# Reading a nanobody interface with 8-oxo-dGTP diphosphatase

The surface in question belongs to 8-oxo-dGTP diphosphatase from Deinococcus. It is made of strands, loops and a little helix, and mixes aromatic, aliphatic and charged side chains. Our binder is a 122-residue nanobody.

Target: MTATFYLIVWLVVQDESGRVLLGRRDGTGYMSGLWGLPGGRVERGEALMSAAVREVQEELGLRVEPDSLRPLGVSRFDIDGMQGTDFLFLTHVWAGAPTPLDHTSEVGWFAPNALPGDCLPWLPDVLEAHLTRGAWLTEQLDGVAGVRILSP

Starting binder: QVQLQESGGGLVQAGGSLRLSCAKSGRTSSVSAMGWFRQAPGKEREFVAAIFWKNGLTNYADSVKGRFTILRDKGMNTAYLQMNSLEPEDTAVYYCAAVSIRGIDDDEHVFWGQGTQVTVSS

All structures and binding effects here are computed, not measured, and may be mistaken. Numbering runs sequentially along each chain, without an antibody scheme. Substitutions are always in the binder, and each mutant is built on the current lead, initially the starting design.

## The three CDR loops

Problem: How is the S30R, R102K mutant predicted to fare against the current lead?

Solution: About equally, so the lead stays. CDR1 gains a positive charge and CDR3 exchanges one for another, but neither design has a reliable pose to interpret.

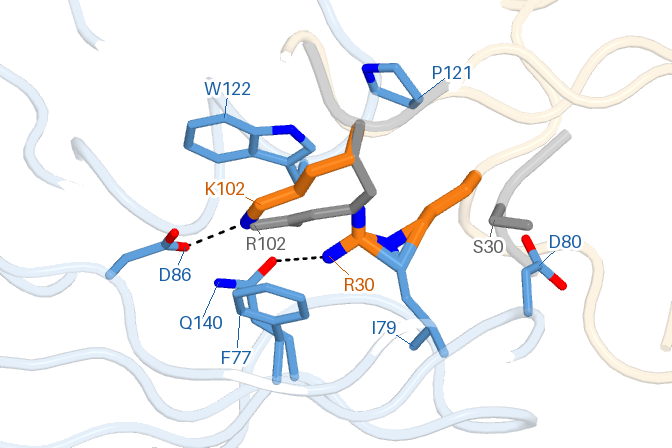
Binder R102K and S30R near target Phe77, Asp80, Asp86 and Trp122, with old side chains gray, new ones orange and target residues blue. The close-ups each come from a single predicted structure, whose polar contacts are dashed; the text follows the consensus of the predictions, so the two can differ.

Problem: Would L57A with D106L be expected to raise or lower binding?

Solution: Lower it, most likely. CDR2 loses bulk and CDR3 trades an acid for a hydrophobe. With no dependable pose, contacts cannot say why.

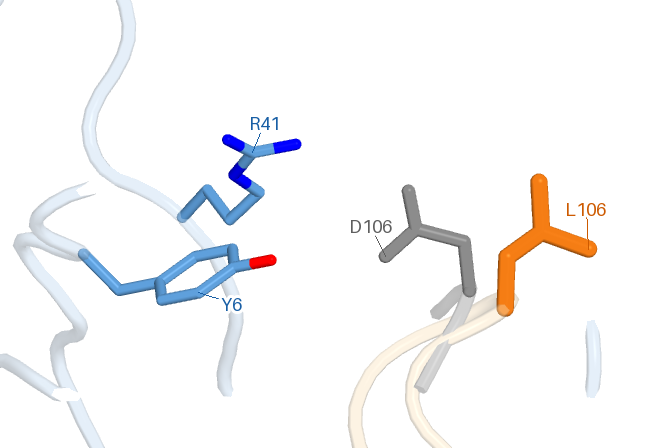
Binder D106L near target Tyr6 and Arg41.

Problem: Is G35W with E108L predicted to be favourable?

Solution: No, unfavourable. Both add hydrophobic surface, in CDR1 and CDR3 respectively, but the placement remains too uncertain to explain the loss.

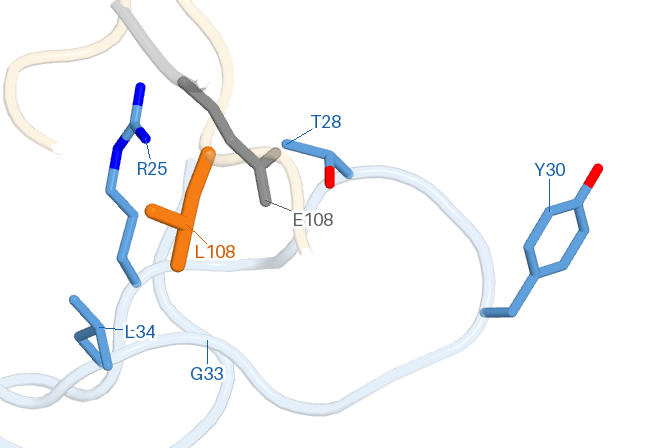
Binder E108L near target Arg25, Tyr30 and Leu34.

Problem: True or false: V31L, E108T and V110T together strengthen predicted binding.

Solution: True, and this mutant becomes the lead. A credible pose emerges, with CDR1's Leu31 against target Ile79, Trp122 and Gln140. In CDR3, Thr108 grazes target Tyr6 and Thr110 makes no lasting contact. Leucine's extra reach plausibly suits that largely hydrophobic patch, though no substitution is tested alone.

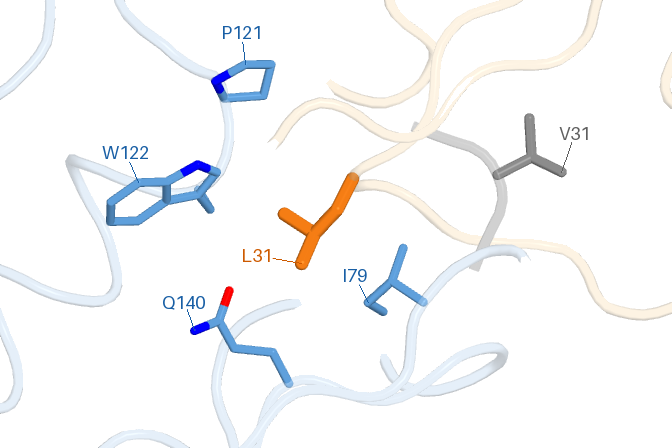
Binder V31L near target Ile79, Trp122 and Gln140, with the old binder laid onto the new pose.

## Around target Pro121, Asp86 and Asp80

Problem: Is the F52Y, I101P mutant modelled to bind more tightly?

Solution: No, more weakly, and its pose is uncertain. In the lead, CDR2's Phe52 rests on target Leu34 and Pro121. CDR3's Ile101 touches target Met31 and Pro121, and its backbone hydrogen-bonds to target Trp122. Tyrosine's hydroxyl may suit a nonpolar site poorly, or proline may distort the loop.

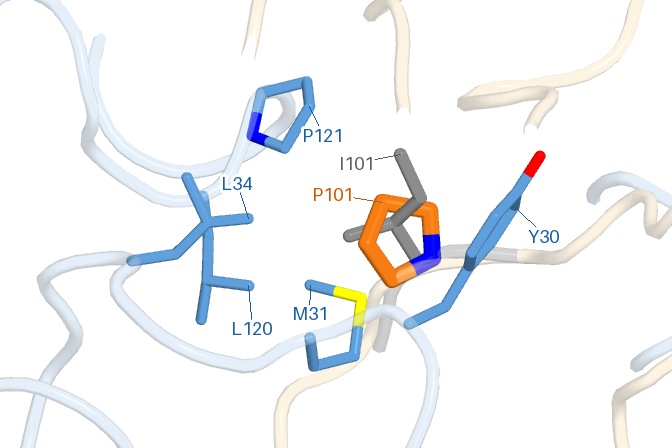
Binder I101P near target Tyr30, Met31 and Pro121.

Problem: How does R102N with F111W fare in the prediction?

Solution: Far worse, with no settled pose. The lead's Arg102 lies against target Phe77, Met82 and Trp122, forms a salt bridge with Asp86 and hydrogen-bonds to Gln140. Asparagine has neither that reach nor that charge, a likely cost. Tryptophan also enlarges CDR3's Phe111, which lies on target Asp80.

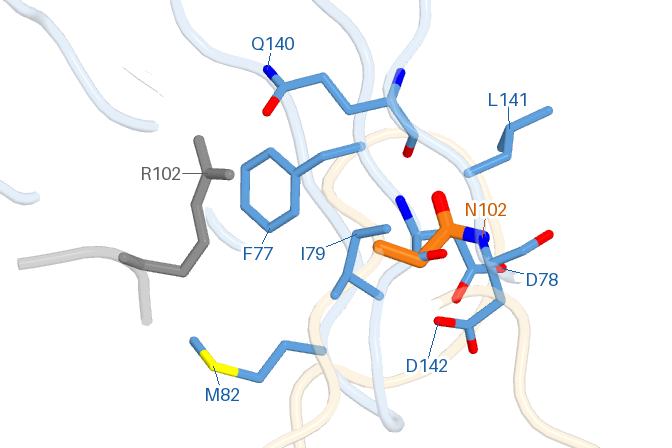
Binder R102N, laid onto the lead's pose, near target Phe77, Met82 and Gln140.

Problem: Should we expect S32P with R102K to raise or lower binding?

Solution: Lower it, and the pose becomes doubtful. Proline lacks the hydroxyl with which CDR1's Ser32 can hydrogen-bond to target Asp80. Lysine keeps the charge but not arginine's broad hydrogen-bonding group. Its earlier neutral showing came in a binder with no clear pose to lose.

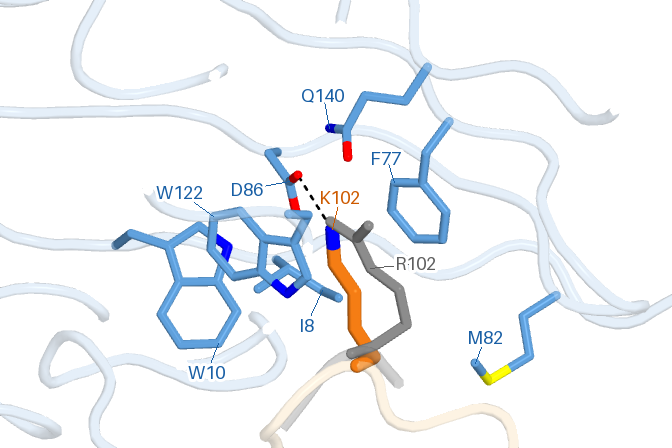
Binder R102K near target Phe77, Asp86, Trp122 and Gln140.

Problem: Do the predictions favour S32G with A50N?

Solution: No, it is strongly unfavourable and cannot be placed reliably. Glycine removes the side chain facing target Asp80, while asparagine may crowd target Tyr30, which CDR2's small Ala50 touches in the lead.

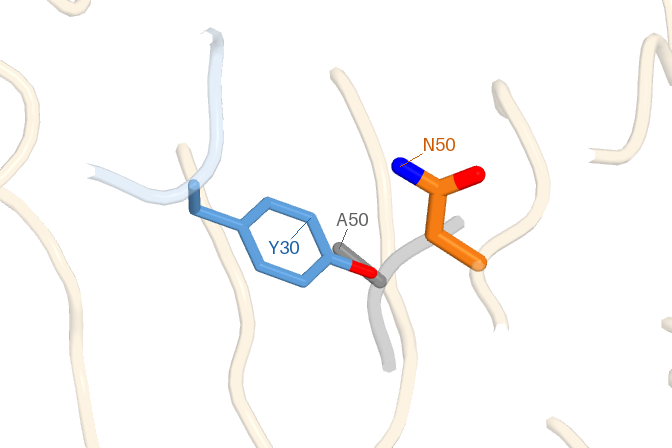
Binder A50N beside target Tyr30.

Problem: True or false: L57S, G103Y and D105Y improve computed binding.

Solution: False; it gets much weaker and the pose is unresolved. Serine shrinks the lead's Leu57, which rests on target Asp118. In CDR3, Gly103 hydrogen-bonds through its backbone to target Arg25, and Asp105 brushes target Met31 and Arg41. Two tyrosines may simply not fit there.

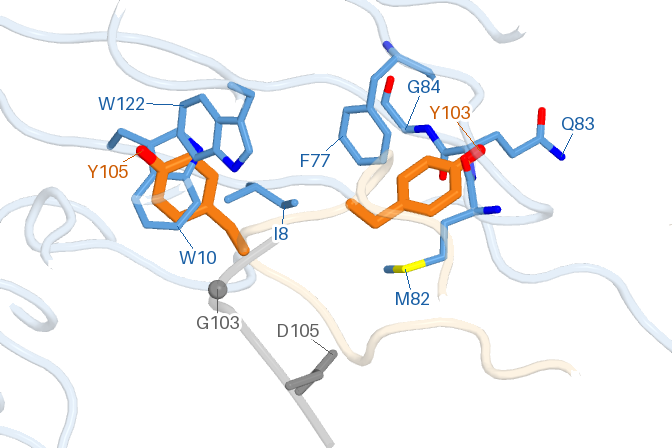
Binder D105Y and G103Y, laid onto the lead's pose, near target Ile8, Trp10 and Met82.

Problem: Is R102L with I104E expected to bind more tightly?

Solution: No, far more weakly, without a trustworthy pose. Leucine cannot form the salt bridge to target Asp86. Glutamate brings charge where the lead's Ile104 meets target Tyr6, Ile8, Trp10 and Arg41, a mostly nonpolar site. Either could be costly.

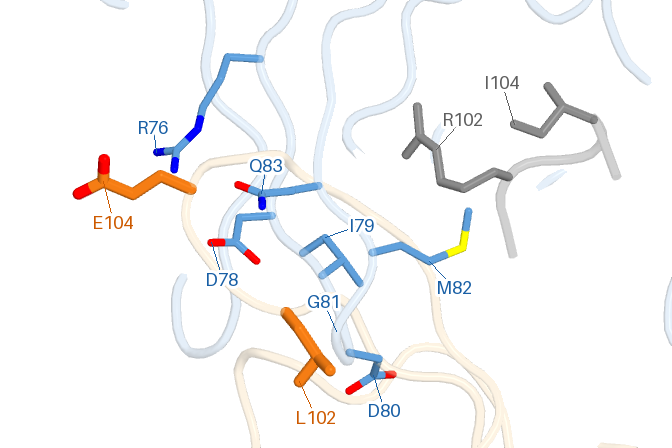
Binder R102L and I104E, laid onto the lead's pose, near target Ile79, Asp80 and Met82.

Problem: How does the S32D, N55I mutant fare in the model?

Solution: Worse, with an uncertain pose. CDR2's Asn55 has no steady partner to lose, so suspicion falls on the aspartate, which could repel target Asp80 where serine hydrogen-bonds.

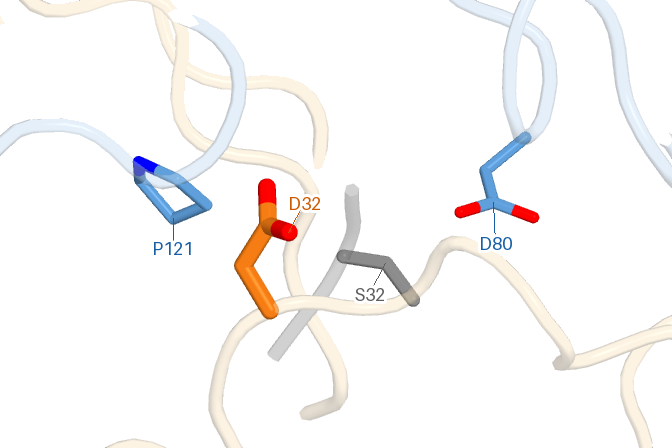
Binder S32D near target Asp80 and Pro121.

## Around target Leu34, Tyr30 and Tyr6

Problem: Would L57W with D106E be expected to raise or lower binding?

Solution: Raise it, most likely, and both are carried forward. Binder Trp57 keeps leucine's contact with target Asp118 and adds Leu34, while position 106 has no steady contact before or after. Binder Asn55 gains a hydrogen bond to target Gly117's backbone, and binder Ser29 leaves target Ile79 and Asp142. A broad ring probably helps at 57, consistent with the losses in mutants carrying alanine or serine there.

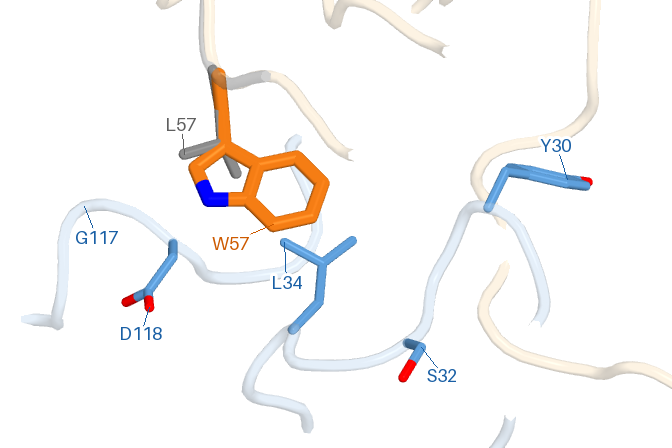
Binder L57W near target Leu34, Gly117 and Asp118.

Problem: Is the combination N59R, S100R and T108R predicted to be favourable?

Solution: No, highly unfavourable, with no clear pose. In the lead, CDR2's Asn59 hydrogen-bonds to the backbone of target Gly29, Tyr30 and Ser32. CDR3's Ser100 makes a backbone hydrogen bond with target Tyr30, which Thr108 just touches. Three long, positive side chains probably overcrowd this loop.

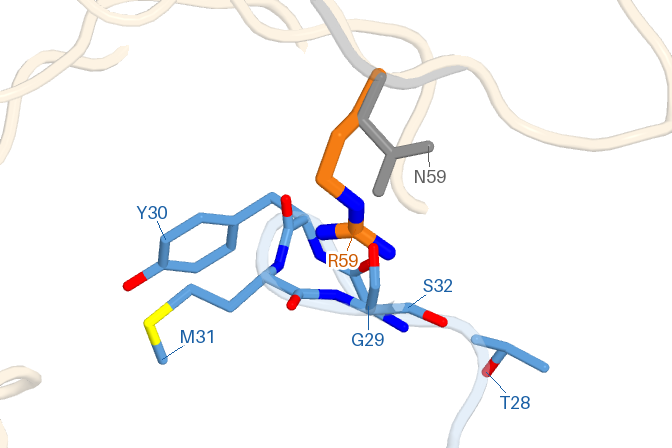
Binder N59R, laid onto the lead's pose, near target Gly29, Tyr30 and Ser32.

Problem: True or false: I104M with H109P strengthens modelled binding.

Solution: True, giving a new lead. Binder Met104 keeps target Tyr6 and Ile8 but gives up Trp10, Arg41 and Met82. Binder Pro109 lies on target Tyr30, whereas histidine lay on Met82. Nearby, binder Asp105 gains a hydrogen bond to target His103, Asp107 packing on target Met31, and Thr108 a backbone hydrogen bond to target Tyr30. The gain may come from CDR3 settling differently, perhaps stiffened by proline.

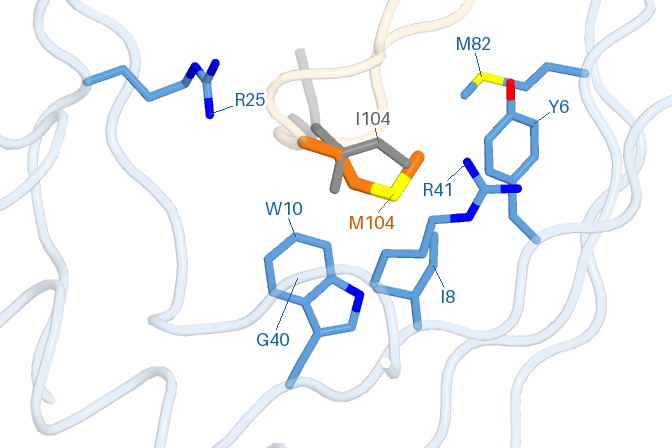
Binder I104M near target Tyr6, Ile8, Trp10 and Arg41.

Problem: Is the V99I, T108E mutant predicted to bind more tightly?

Solution: Yes, and it takes the lead, restoring the original Glu108. Binder Ile99 rests on target Tyr30 as valine does, and Glu108 keeps threonine's backbone hydrogen bond to it. Binder Ser100 gains a hydrogen bond to target Ile79's backbone. Such similar contacts leave the improvement largely unexplained.

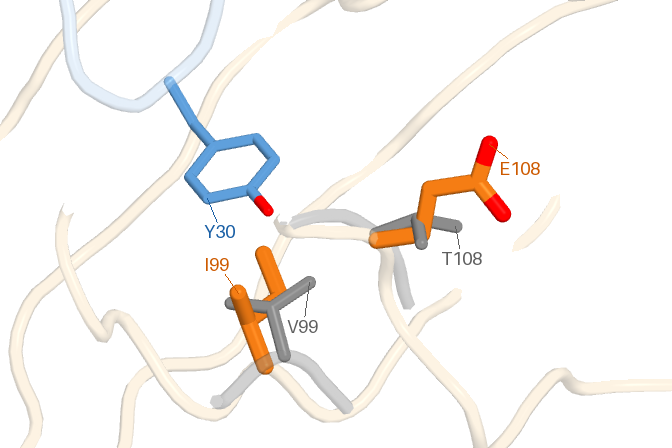
Binder V99I and T108E beside target Tyr30.

## Around target Asp80 and Trp122

Problem: How is S32N with F111W predicted to fare?

Solution: Worse. Binder Asn32 keeps the hydrogen bond to target Asp80 and adds packing. Binder Trp111 retains contact with target Asp80 and Gly81 and adds a hydrogen bond to Asp80's backbone. The contacts do not explain the loss, a reminder that more need not mean better.

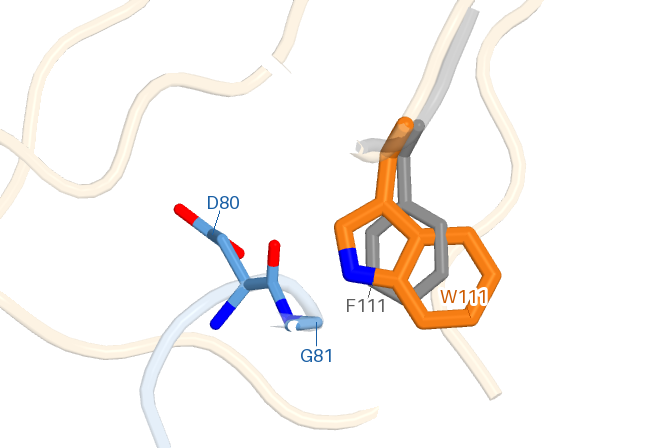
Binder F111W near target Asp80 and Gly81.

Problem: Would L31E with S32R be expected to raise or lower binding?

Solution: Lower it sharply. Binder Glu31 abandons leucine's packing on target Trp122, Gln140 and Gly146 and sits near the like charge of Asp125. Binder Arg32 forms salt bridges with target Asp80 and Asp142, but binder Lys24 loses its own to Asp80, and binder Arg27 leaves target Gly143. The new bridges apparently cannot repay these costs.

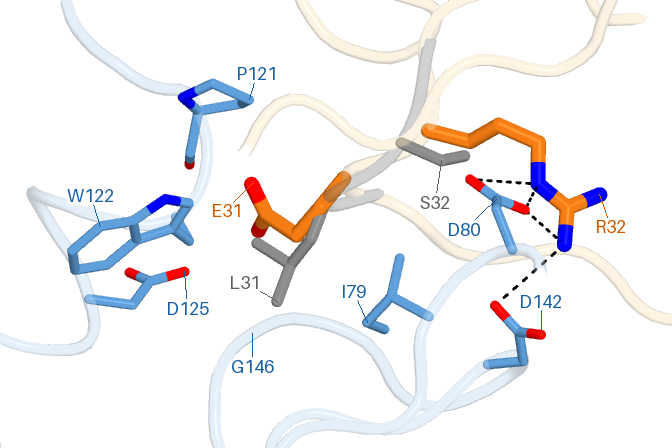
Binder L31E and S32R near target Asp80, Trp122, Asp125 and Asp142.

Problem: Do the predictions favour T28I, L31V and D107N together?

Solution: No, they are strongly unfavourable, and the pose becomes unreliable. In the lead, CDR1's Thr28 pairs backbone to backbone with target Gly143, while CDR3's Asp107 makes a backbone hydrogen bond with target Tyr30 and touches Met31. Valine at 31, as in the starting design, may fall short of target Trp122, though all three substitutions remain suspects.

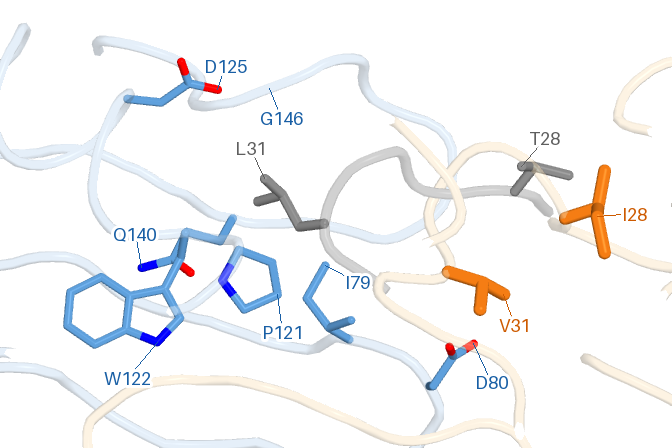
Binder L31V and T28I, laid onto the lead's pose, near target Ile79, Trp122 and Gly146.

## What this target wants

The best design is the lead produced by V99I and T108E. It is predicted to bind far better than the start, with a confidently modelled interface, and carries V31L, L57W, V99I, I104M, D106E, H109P and V110T.

Final binder: QVQLQESGGGLVQAGGSLRLSCAKSGRTSSLSAMGWFRQAPGKEREFVAAIFWKNGWTNYADSVKGRFTILRDKGMNTAYLQMNSLEPEDTAVYYCAAISIRGMDEDEPTFWGQGTQVTVSS

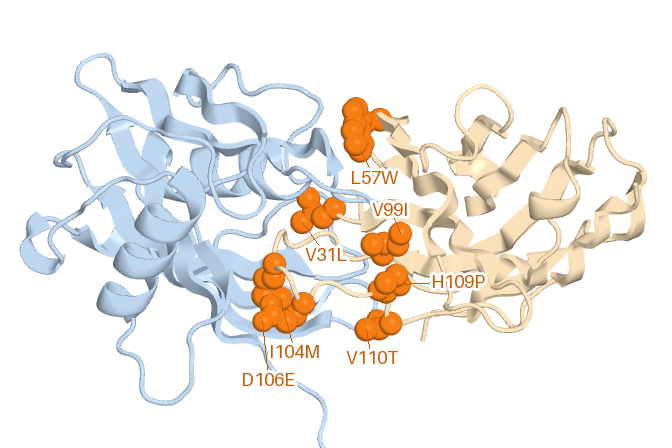
The final complex, with the target pale blue, the binder pale orange and side chains that differ from the start as orange spheres.

Because substitutions come in groups, preferences at single positions are inferences. The predictions favour a binder that surrounds target Tyr30 with nonpolar groups, here Phe37, Phe47, Ile99, Ile101 and Pro109, while its Asn59 hydrogen-bonds to that loop's backbone. They favour leucine at 31 against target Trp122, aromatic rings at 52 and 57 over target Leu34, and a hydrophobe at 104 against target Tyr6 and Ile8.

Among polar contacts, they favour arginine at 102 reaching target Asp86, and a small serine at 32 beside target Asp80. Binder Lys24, Lys54 and Asp105 supply salt bridges to target Asp80, Asp125 and Arg25, respectively.

The predictions discourage acids at binder positions 31, 32 and 104, replacing Arg102, shrinking 57, and adding bulk at 50, 59, 100, 103 or 111.